# Designing a minibinder against a Cyanophyceae ATPase

The target is an ATPase from Cyanophyceae, or possibly one domain of it: MLTLEEGLAIVEQILPQGCLNKAQKIIFRSSWGGQSYHEIARAFDYDYGYIKDTGSKLWQLLTEILGEKVTKLNFKGVLQRYVKLKTGNEGFLAS

The starting minibinder is: MSAEIRRILENIEDNAHDDAAVATYIVQNYATVLGDGEATRRLERIFREIARRNPRAALRALLQ

Folding the sequences together gives this model.
Amino acid sequence: MLTLEEGLAIVEQILPQGCLNKAQKIIFRSSWGGQSYHEIARAFDYDYGYIKDTGSKLWQLLTEILGEKVTKLNFKGVLQRYVKLKTGNEGFLAS
Amino acid sequence: MSAEIRRILENIEDNAHDDAAVATYIVQNYATVLGDGEATRRLERIFREIARRNPRAALRALLQ
């Protein structure tokens, strides 16, 4: 079972630019806990539209990198499968 | 309506155009909403609409 910190570390390892920005990290961590964009915007005093748009772009970025559709609702499962494939097939790199 | 049920509905709304993601999420959270008749009816309606237009997504969600 992946932890939040393990999931975040994996994402930052596969990103072409190295790491998520502040808003992306907030969205990733809060979405890991199942919080909605409305909850995130309220909790961190962001504009809702900004959080929703930033989140959408984050999932699209991960979709492009991982080669399968990533959404706010499935990204934990996608990362867990990615780790299982990498661990179970040592020496094969996911593209 | 509890905060947890509102969160579930908000997450569905946030992803409303992704049938597979929403169908899966509804099945995963259906038991949580059963105590709230309005939320239950809403999730059931949404799932039925998905099943009509995207039966593969609905079936995959039920078989998870």

All structures and binding outcomes here are computational predictions, and none has been measured.

Round 1. The swap R7Q changes the binder's first helix, where Arg7 lies against target Gly34, Gln35 and Glu39 and forms a salt bridge with the glutamate. The variant is predicted to bind more weakly, so the starting design remains the baseline. No reliable bound arrangement emerges, perhaps because neutral glutamine gives up the charge pairing without a good replacement.

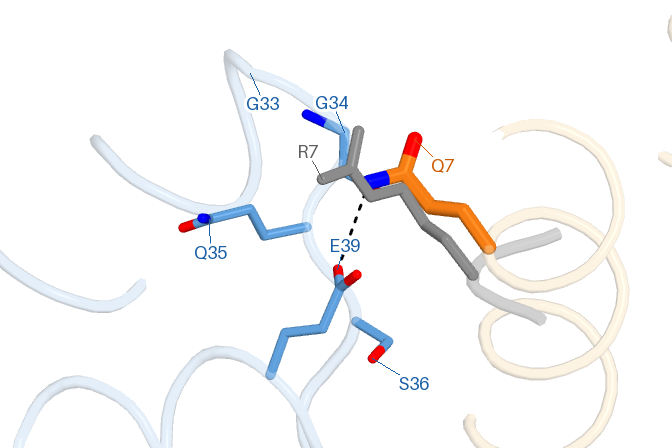
R7Q near target Gly34, Gln35 and Glu39, with the old side chain in gray, the new one in orange and target residues in blue. Each close-up shows one of several predicted models, with close polar atoms joined by dashes; only those that persist from model to model count as bonds in the text.

Round 2. Further along that helix, N15S replaces an asparagine resting against target Leu73. This design is predicted to bind more tightly and becomes the baseline. Ser15 touches the same leucine, so the contacts offer no clear explanation, though a smaller side chain may fit more comfortably.

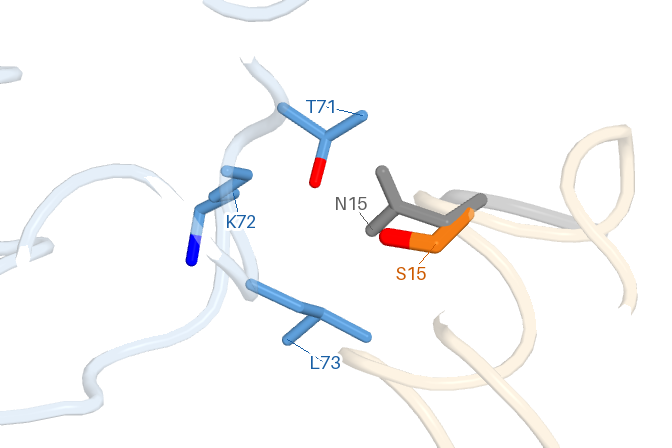
N15S beside target Thr71, Lys72 and Leu73.

Round 3. I5A in the first helix comes with H17D in the following loop; neither old residue touches the target consistently. The result is a better predicted binder, and both swaps are kept. Ala5 makes no lasting contact, and Asp17 only grazes target Lys69. Binder Asp14 gains a salt bridge to target Lys72 but loses its hydrogen bond to Tyr48, and some packing on target Gln35 and Leu73 disappears. Extra negative charge may suit the nearby lysines, but neither swap can be credited alone.

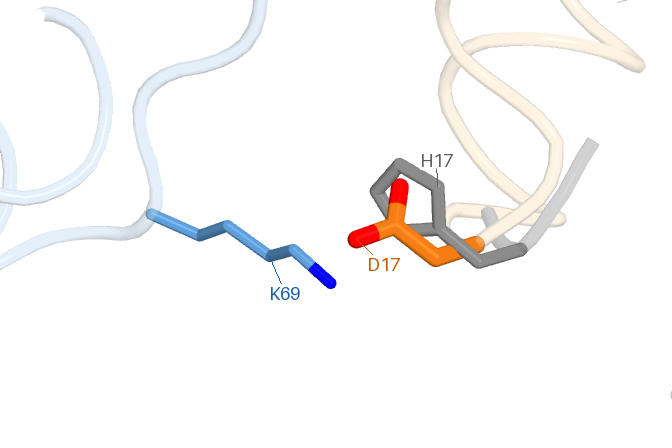
H17D next to target Lys69.

Round 4. D14N alters the first-helix aspartate that pairs with target Lys72, lies against Tyr37 and hydrogen bonds to that tyrosine's backbone. The variant is a far poorer predicted binder, with no dependable placement on the target. Asparagine is almost the same size, which suggests that the charged carboxylate is what matters.

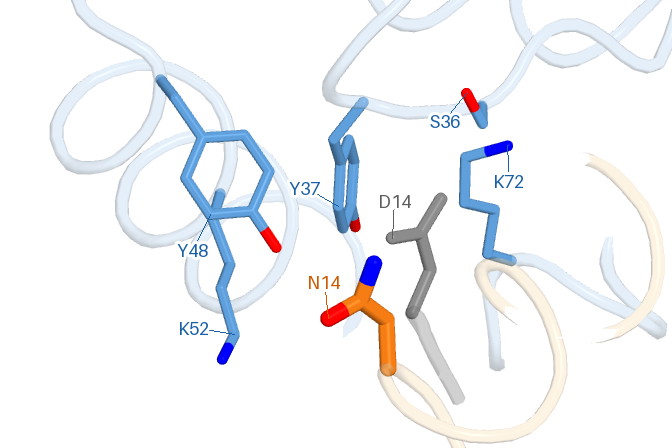
D14N among target Tyr37, Tyr48 and Lys72.

Round 5. A3E changes a first-helix alanine with no regular target contact, while S15N reverts the serine on target Leu73. Together they give a design predicted to bind much more weakly. Asn15 still meets the leucine, and Glu3 sits near target Glu39. Repulsion between the glutamates, extra bulk at position 15 or both could be responsible.

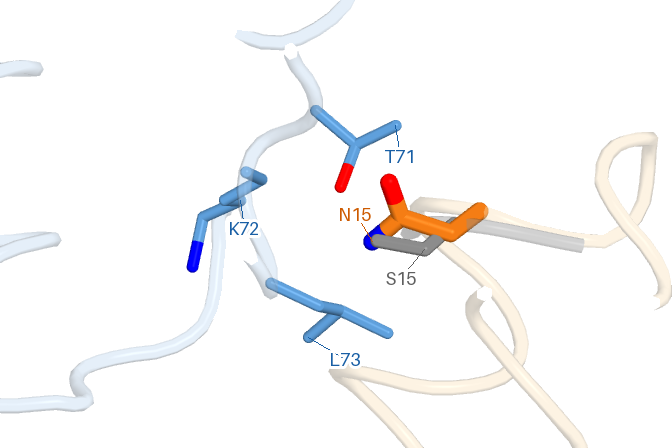
S15N with target Thr71, Lys72 and Leu73.

Round 6. R7N replaces the arginine paired with target Glu39, and D18R replaces a loop aspartate lying against target Lys69 and Thr71. This is a much poorer predicted binder, and its position on the target is uncertain. The pair removes a salt bridge and puts positive charge near a lysine, either of which might hurt.

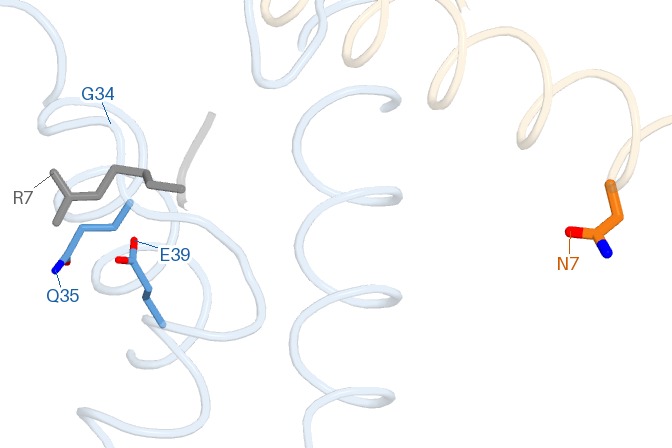
R7N, overlaid on the baseline's pose, near target Gly34, Gln35 and Glu39.

Round 7. R7H exchanges the same arginine, salt-bridged to target Glu39, for histidine. Predicted binding is about the same, and the baseline keeps Arg7. His7 touches Glu39 and hydrogen bonds to it, while the binder's loop gains hydrogen bonds to target Lys69 and Thr71. These may compensate for the missing salt bridge.

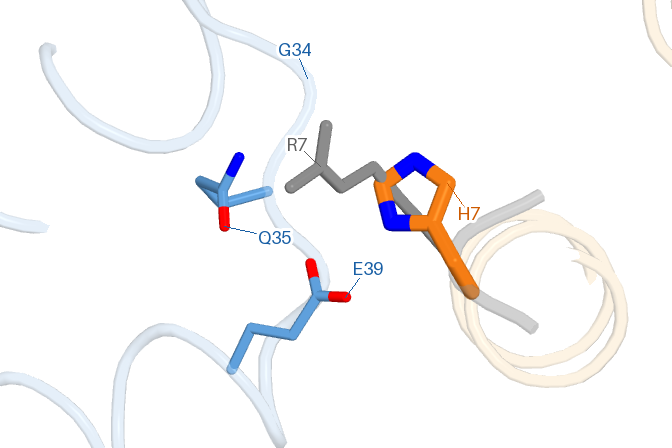
R7H facing target Gly34, Gln35 and Glu39.

Round 8. In the binder's loop, D18T swaps out the aspartate touching target Lys69 and Thr71. The design is predicted to bind far more weakly. Thr18 reaches only Lys69, binder Asp14 loses its salt bridge to target Lys72, and binder Ala21 leaves target Leu73. A branched, neutral residue here may disturb how the neighbouring helices sit.

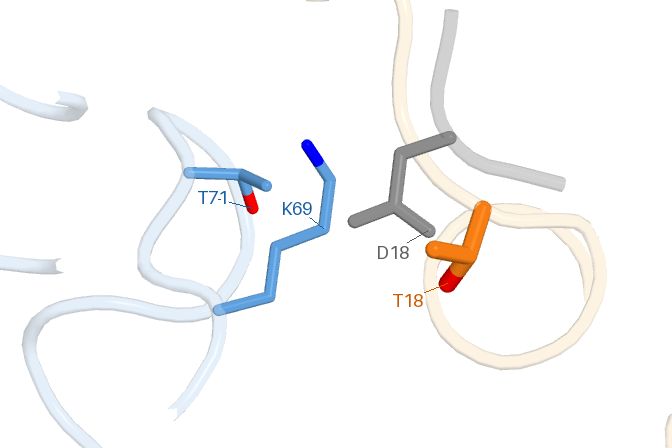
D18T beside target Lys69 and Thr71.

Round 9. D18E lengthens that same aspartate beside target Lys69 and Thr71, and E49K reverses a third-helix charge with no stable target contact. The combination is a poorer predicted binder. Glu18 keeps both neighbours and adds a salt bridge to Lys69, while Lys49 stays out of contact. However, binder Asp14 again loses target Lys72. That may be an unfavourable trade of salt bridges, although E49K could also contribute.

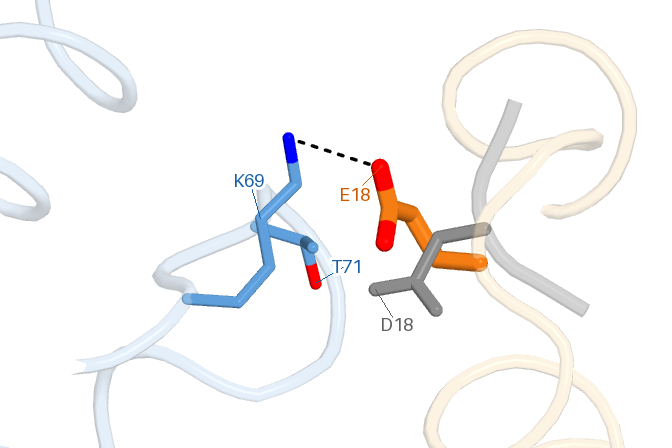
D18E beside target Lys69 and Thr71.

Round 10. E10R changes a first-helix glutamate that hydrogen bonds to target Ser36, touches His38 and lies near Glu39. Alongside it, Y25F changes a second-helix tyrosine resting on target Leu73. The variant is predicted to bind much more weakly, and no convincing complex appears. Arginine might look attractive near Glu39, but losing the Ser36 bond could cost more; the missing tyrosine hydroxyl cannot be ruled out either.

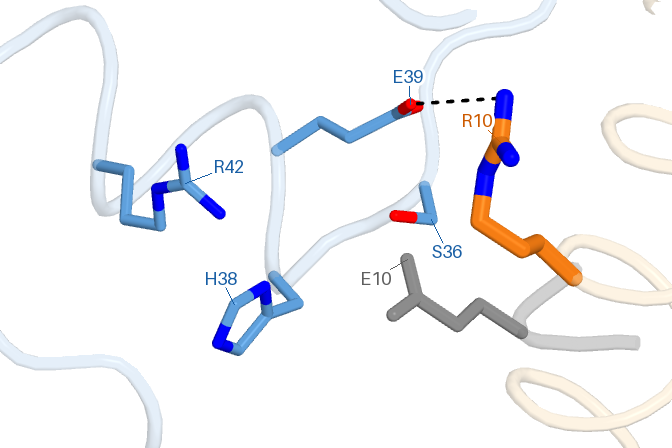
E10R among target Ser36, His38, Glu39 and Arg42.

Round 11. S15N, now alone, replaces the binder serine that sits against target Leu73. A far poorer predicted binder results, even though Asn15 keeps that contact and adds a hydrogen bond to the backbone of target Lys72. The contacts do not explain the drop, but it agrees with round 2 in suggesting that the smaller residue fits better.

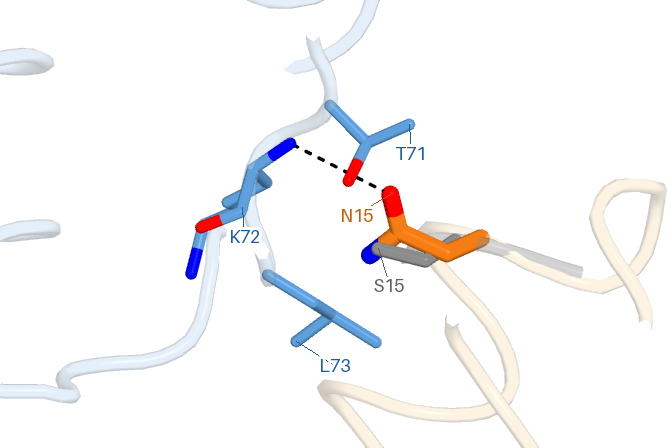
S15N near target Thr71, Lys72 and Leu73.

Round 12. R7H replaces the arginine paired with target Glu39, and A31E replaces a second-helix alanine with no consistent target contact. This design is predicted to bind far more tightly, and both swaps enter the baseline. His7 hydrogen bonds to Glu39 and the backbone of target Gly34. Binder Ser15, Asp17 and Asp18 gain hydrogen bonds to target Leu73, Lys69 and Thr71, respectively. Since R7H alone makes little difference, A31E appears to matter, at least alongside histidine. Glu31 makes no steady contact itself, so its effect is presumably indirect.

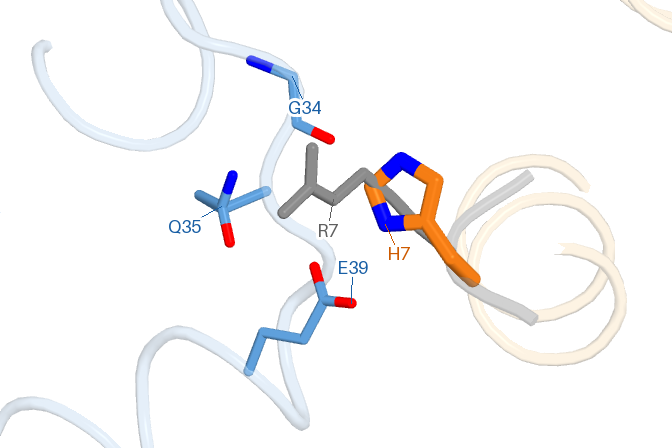
R7H with target Gly34, Gln35 and Glu39.

Round 13. H7N removes the histidine bonded to target Gly34 and Glu39, while E10F removes the glutamate bonded to target Ser36 and touching His38. The pair yields a much poorer predicted binder. Asn7 hydrogen bonds to Gly34 and Ser36 but merely touches Glu39, and Phe10 lies against Ser36 and His38 without a hydrogen bond. Binder Ser15 and Asp18 lose hydrogen bonds too, so the cost may be spread across the polar network.

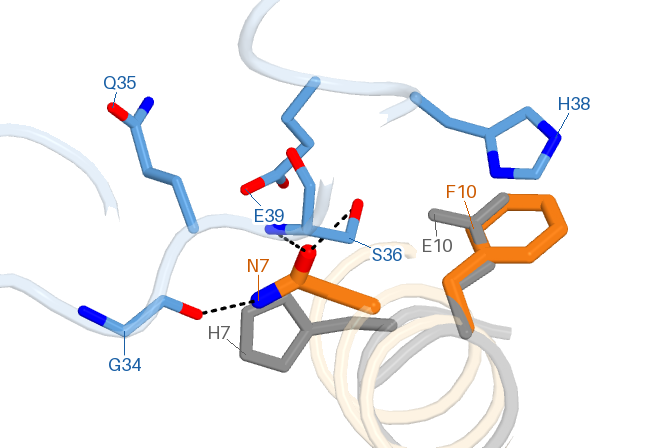
H7N and E10F near target Gly34, Ser36, His38 and Glu39.

Round 14. H7F changes that histidine, with its bonds to target Gly34 and Glu39. One helical turn away, N11D changes an asparagine that touches target Ser36 and hydrogen bonds to Lys72 and the Gly34 backbone. The variant is predicted to bind far more weakly. The binder shifts: Phe7 meets target His38 and Tyr48, Asp11 bonds to the backbone of target Tyr37, and binder Glu10 leaves Ser36 and His38. Neither new side chain normally donates hydrogen bonds, which may explain the lost hold on Gly34.

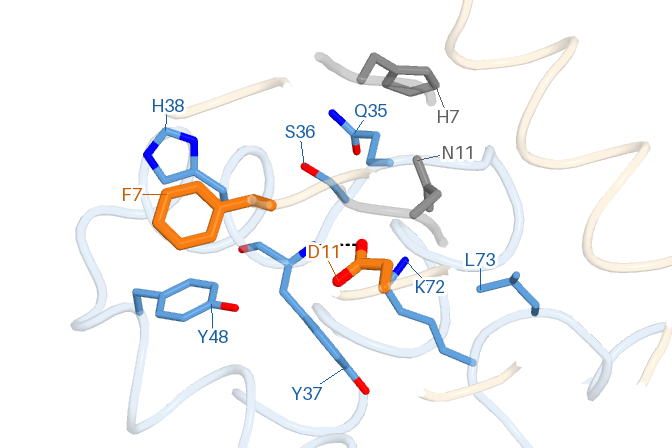
N11D and H7F among target Ser36, Tyr37, His38, Tyr48 and Lys72.

Round 15. D17L replaces the loop aspartate that leans on target Lys69 and bonds to it through the binder's backbone. This makes a far poorer predicted binder, without a trustworthy docked position. Leucine could offer the same backbone bond, so aspartate's charge or its influence on loop shape probably matters.

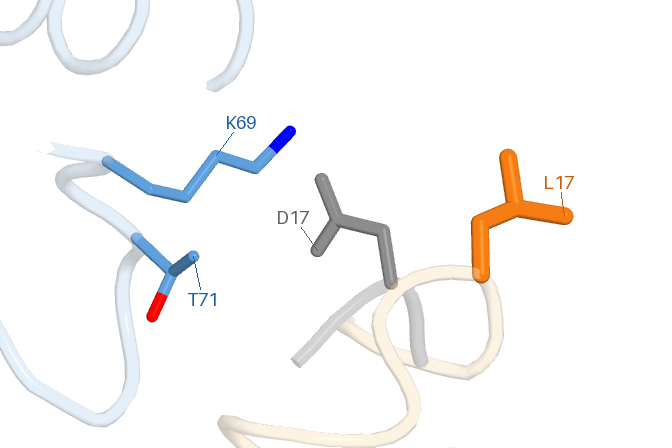
D17L next to target Lys69 and Thr71.

Round 16. N11Q and D17E each add one carbon, to the asparagine bridging target Gly34 and Lys72 and to the aspartate against target Lys69. The lengthened design is predicted to bind much more weakly. Gln11 keeps both hydrogen bonds but no longer touches target Ser36, and Glu17 just brushes Lys69, without the backbone bond. Side-chain length seems to matter at one or both positions.

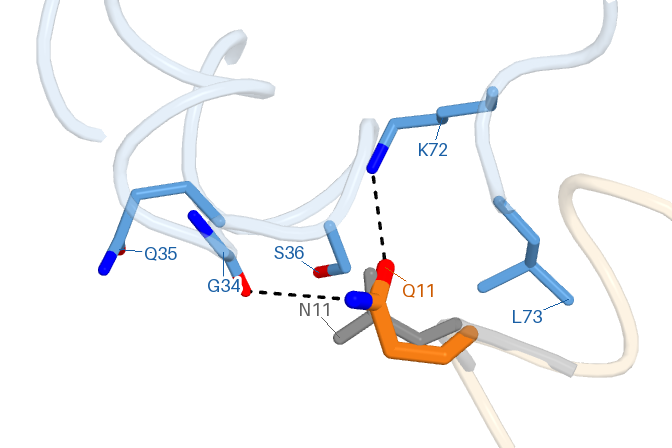
N11Q among target Gly34, Ser36 and Lys72.

Round 17. E10A trims the binder glutamate that bonds to target Ser36, touches His38 and sits near the like-charged Glu39. The outcome is a much poorer predicted binder, for which no clear binding mode emerges. The glutamate's contacts appear to be worth more than any relief from repulsion.

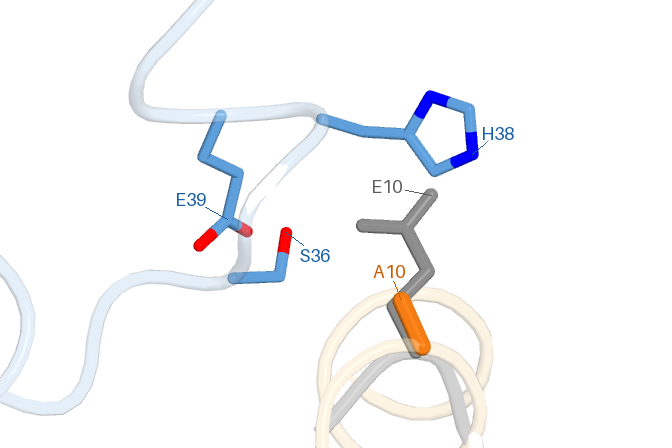
E10A, overlaid on the baseline's pose, near target Ser36, His38 and Glu39.

Round 18. D14W puts tryptophan in place of the aspartate linking the target's Tyr37 backbone and Lys72. The variant is predicted to bind far more weakly and cannot be placed with confidence. Bulk may contribute, but the similar result with asparagine points to the lost carboxylate.

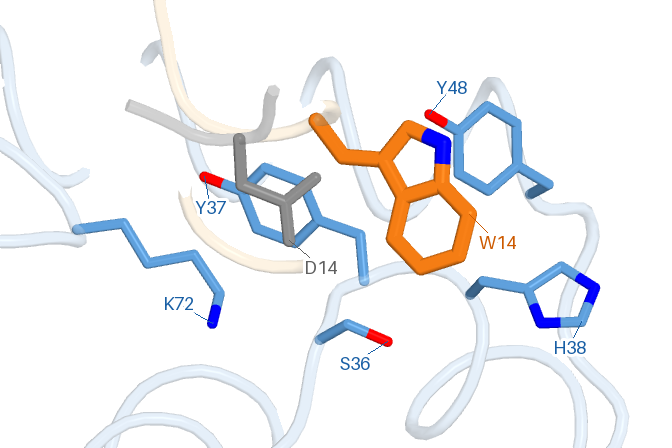
D14W among target Ser36, Tyr37, Tyr48 and Lys72.

Round 19. D17R reverses the loop charge beside target Lys69, and A21V enlarges a second-helix alanine resting on target Leu73. With both, the design is a far poorer predicted binder and has no well-defined pose. Repulsion from the lysine and crowding at the leucine are both plausible, and this round cannot separate them.

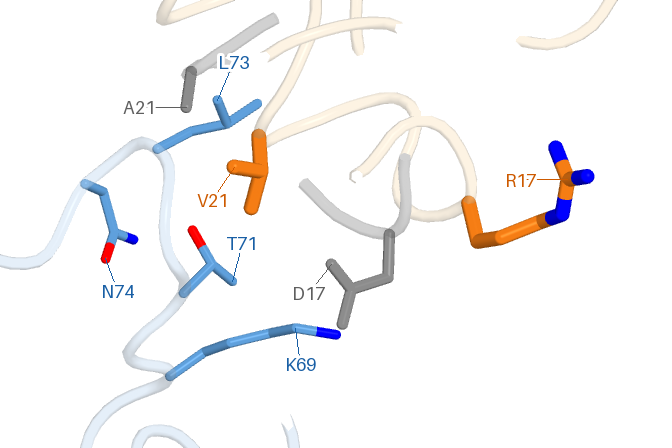
A21V and D17R near target Lys69, Thr71, Leu73 and Asn74.

The best design overall comes from round 12. It carries I5A, R7H, N15S, H17D and A31E, has a confidently modelled interface and is predicted to bind far more tightly than the start.

Its sequence is: MSAEARHILENIEDSADDDAAVATYIVQNYETVLGDGEATRRLERIFREIARRNPRAALRALLQ

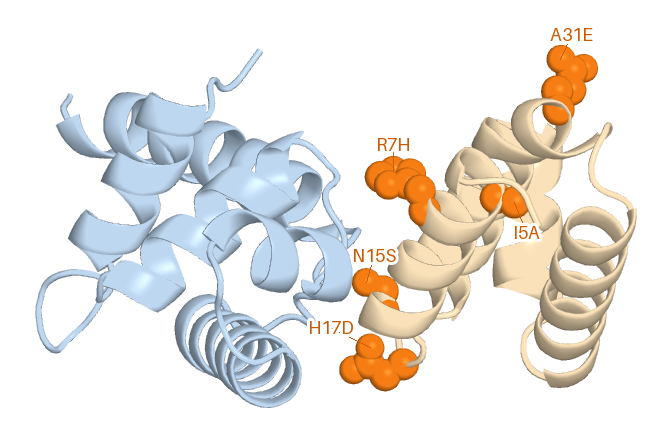
The final complex, with the target in pale blue, the binder in pale orange and side chains that differ from the start as orange spheres.

For this target, the predictions favor a largely polar binder face with closely matched side-chain lengths. On the first helix, they favor Asp14 between the target's Tyr37 backbone and Lys72, Glu10 against target Ser36 and His38, and a small serine at position 15 beside target Leu73. Single swaps support each of these. Binder Asn11 links target Gly34 and Lys72, though it is only tested in paired swaps. Position 7 does best with arginine or histidine engaging target Glu39, and the strongest prediction combines His7 with Glu31 outside the interface.

In the binder's loop, the predictions favor short acidic residues: Asp17 by target Lys69, and Asp18 hydrogen bonding to target Thr71 and Asn74. On the second helix, Ala21 and Tyr25 cover target Leu73, although neither is varied alone. The changes to avoid are removing the negative charge at binder positions 10, 14, 17 or 18, returning to asparagine at 15 and, more tentatively, lengthening the side chains at 11, 17 or 18.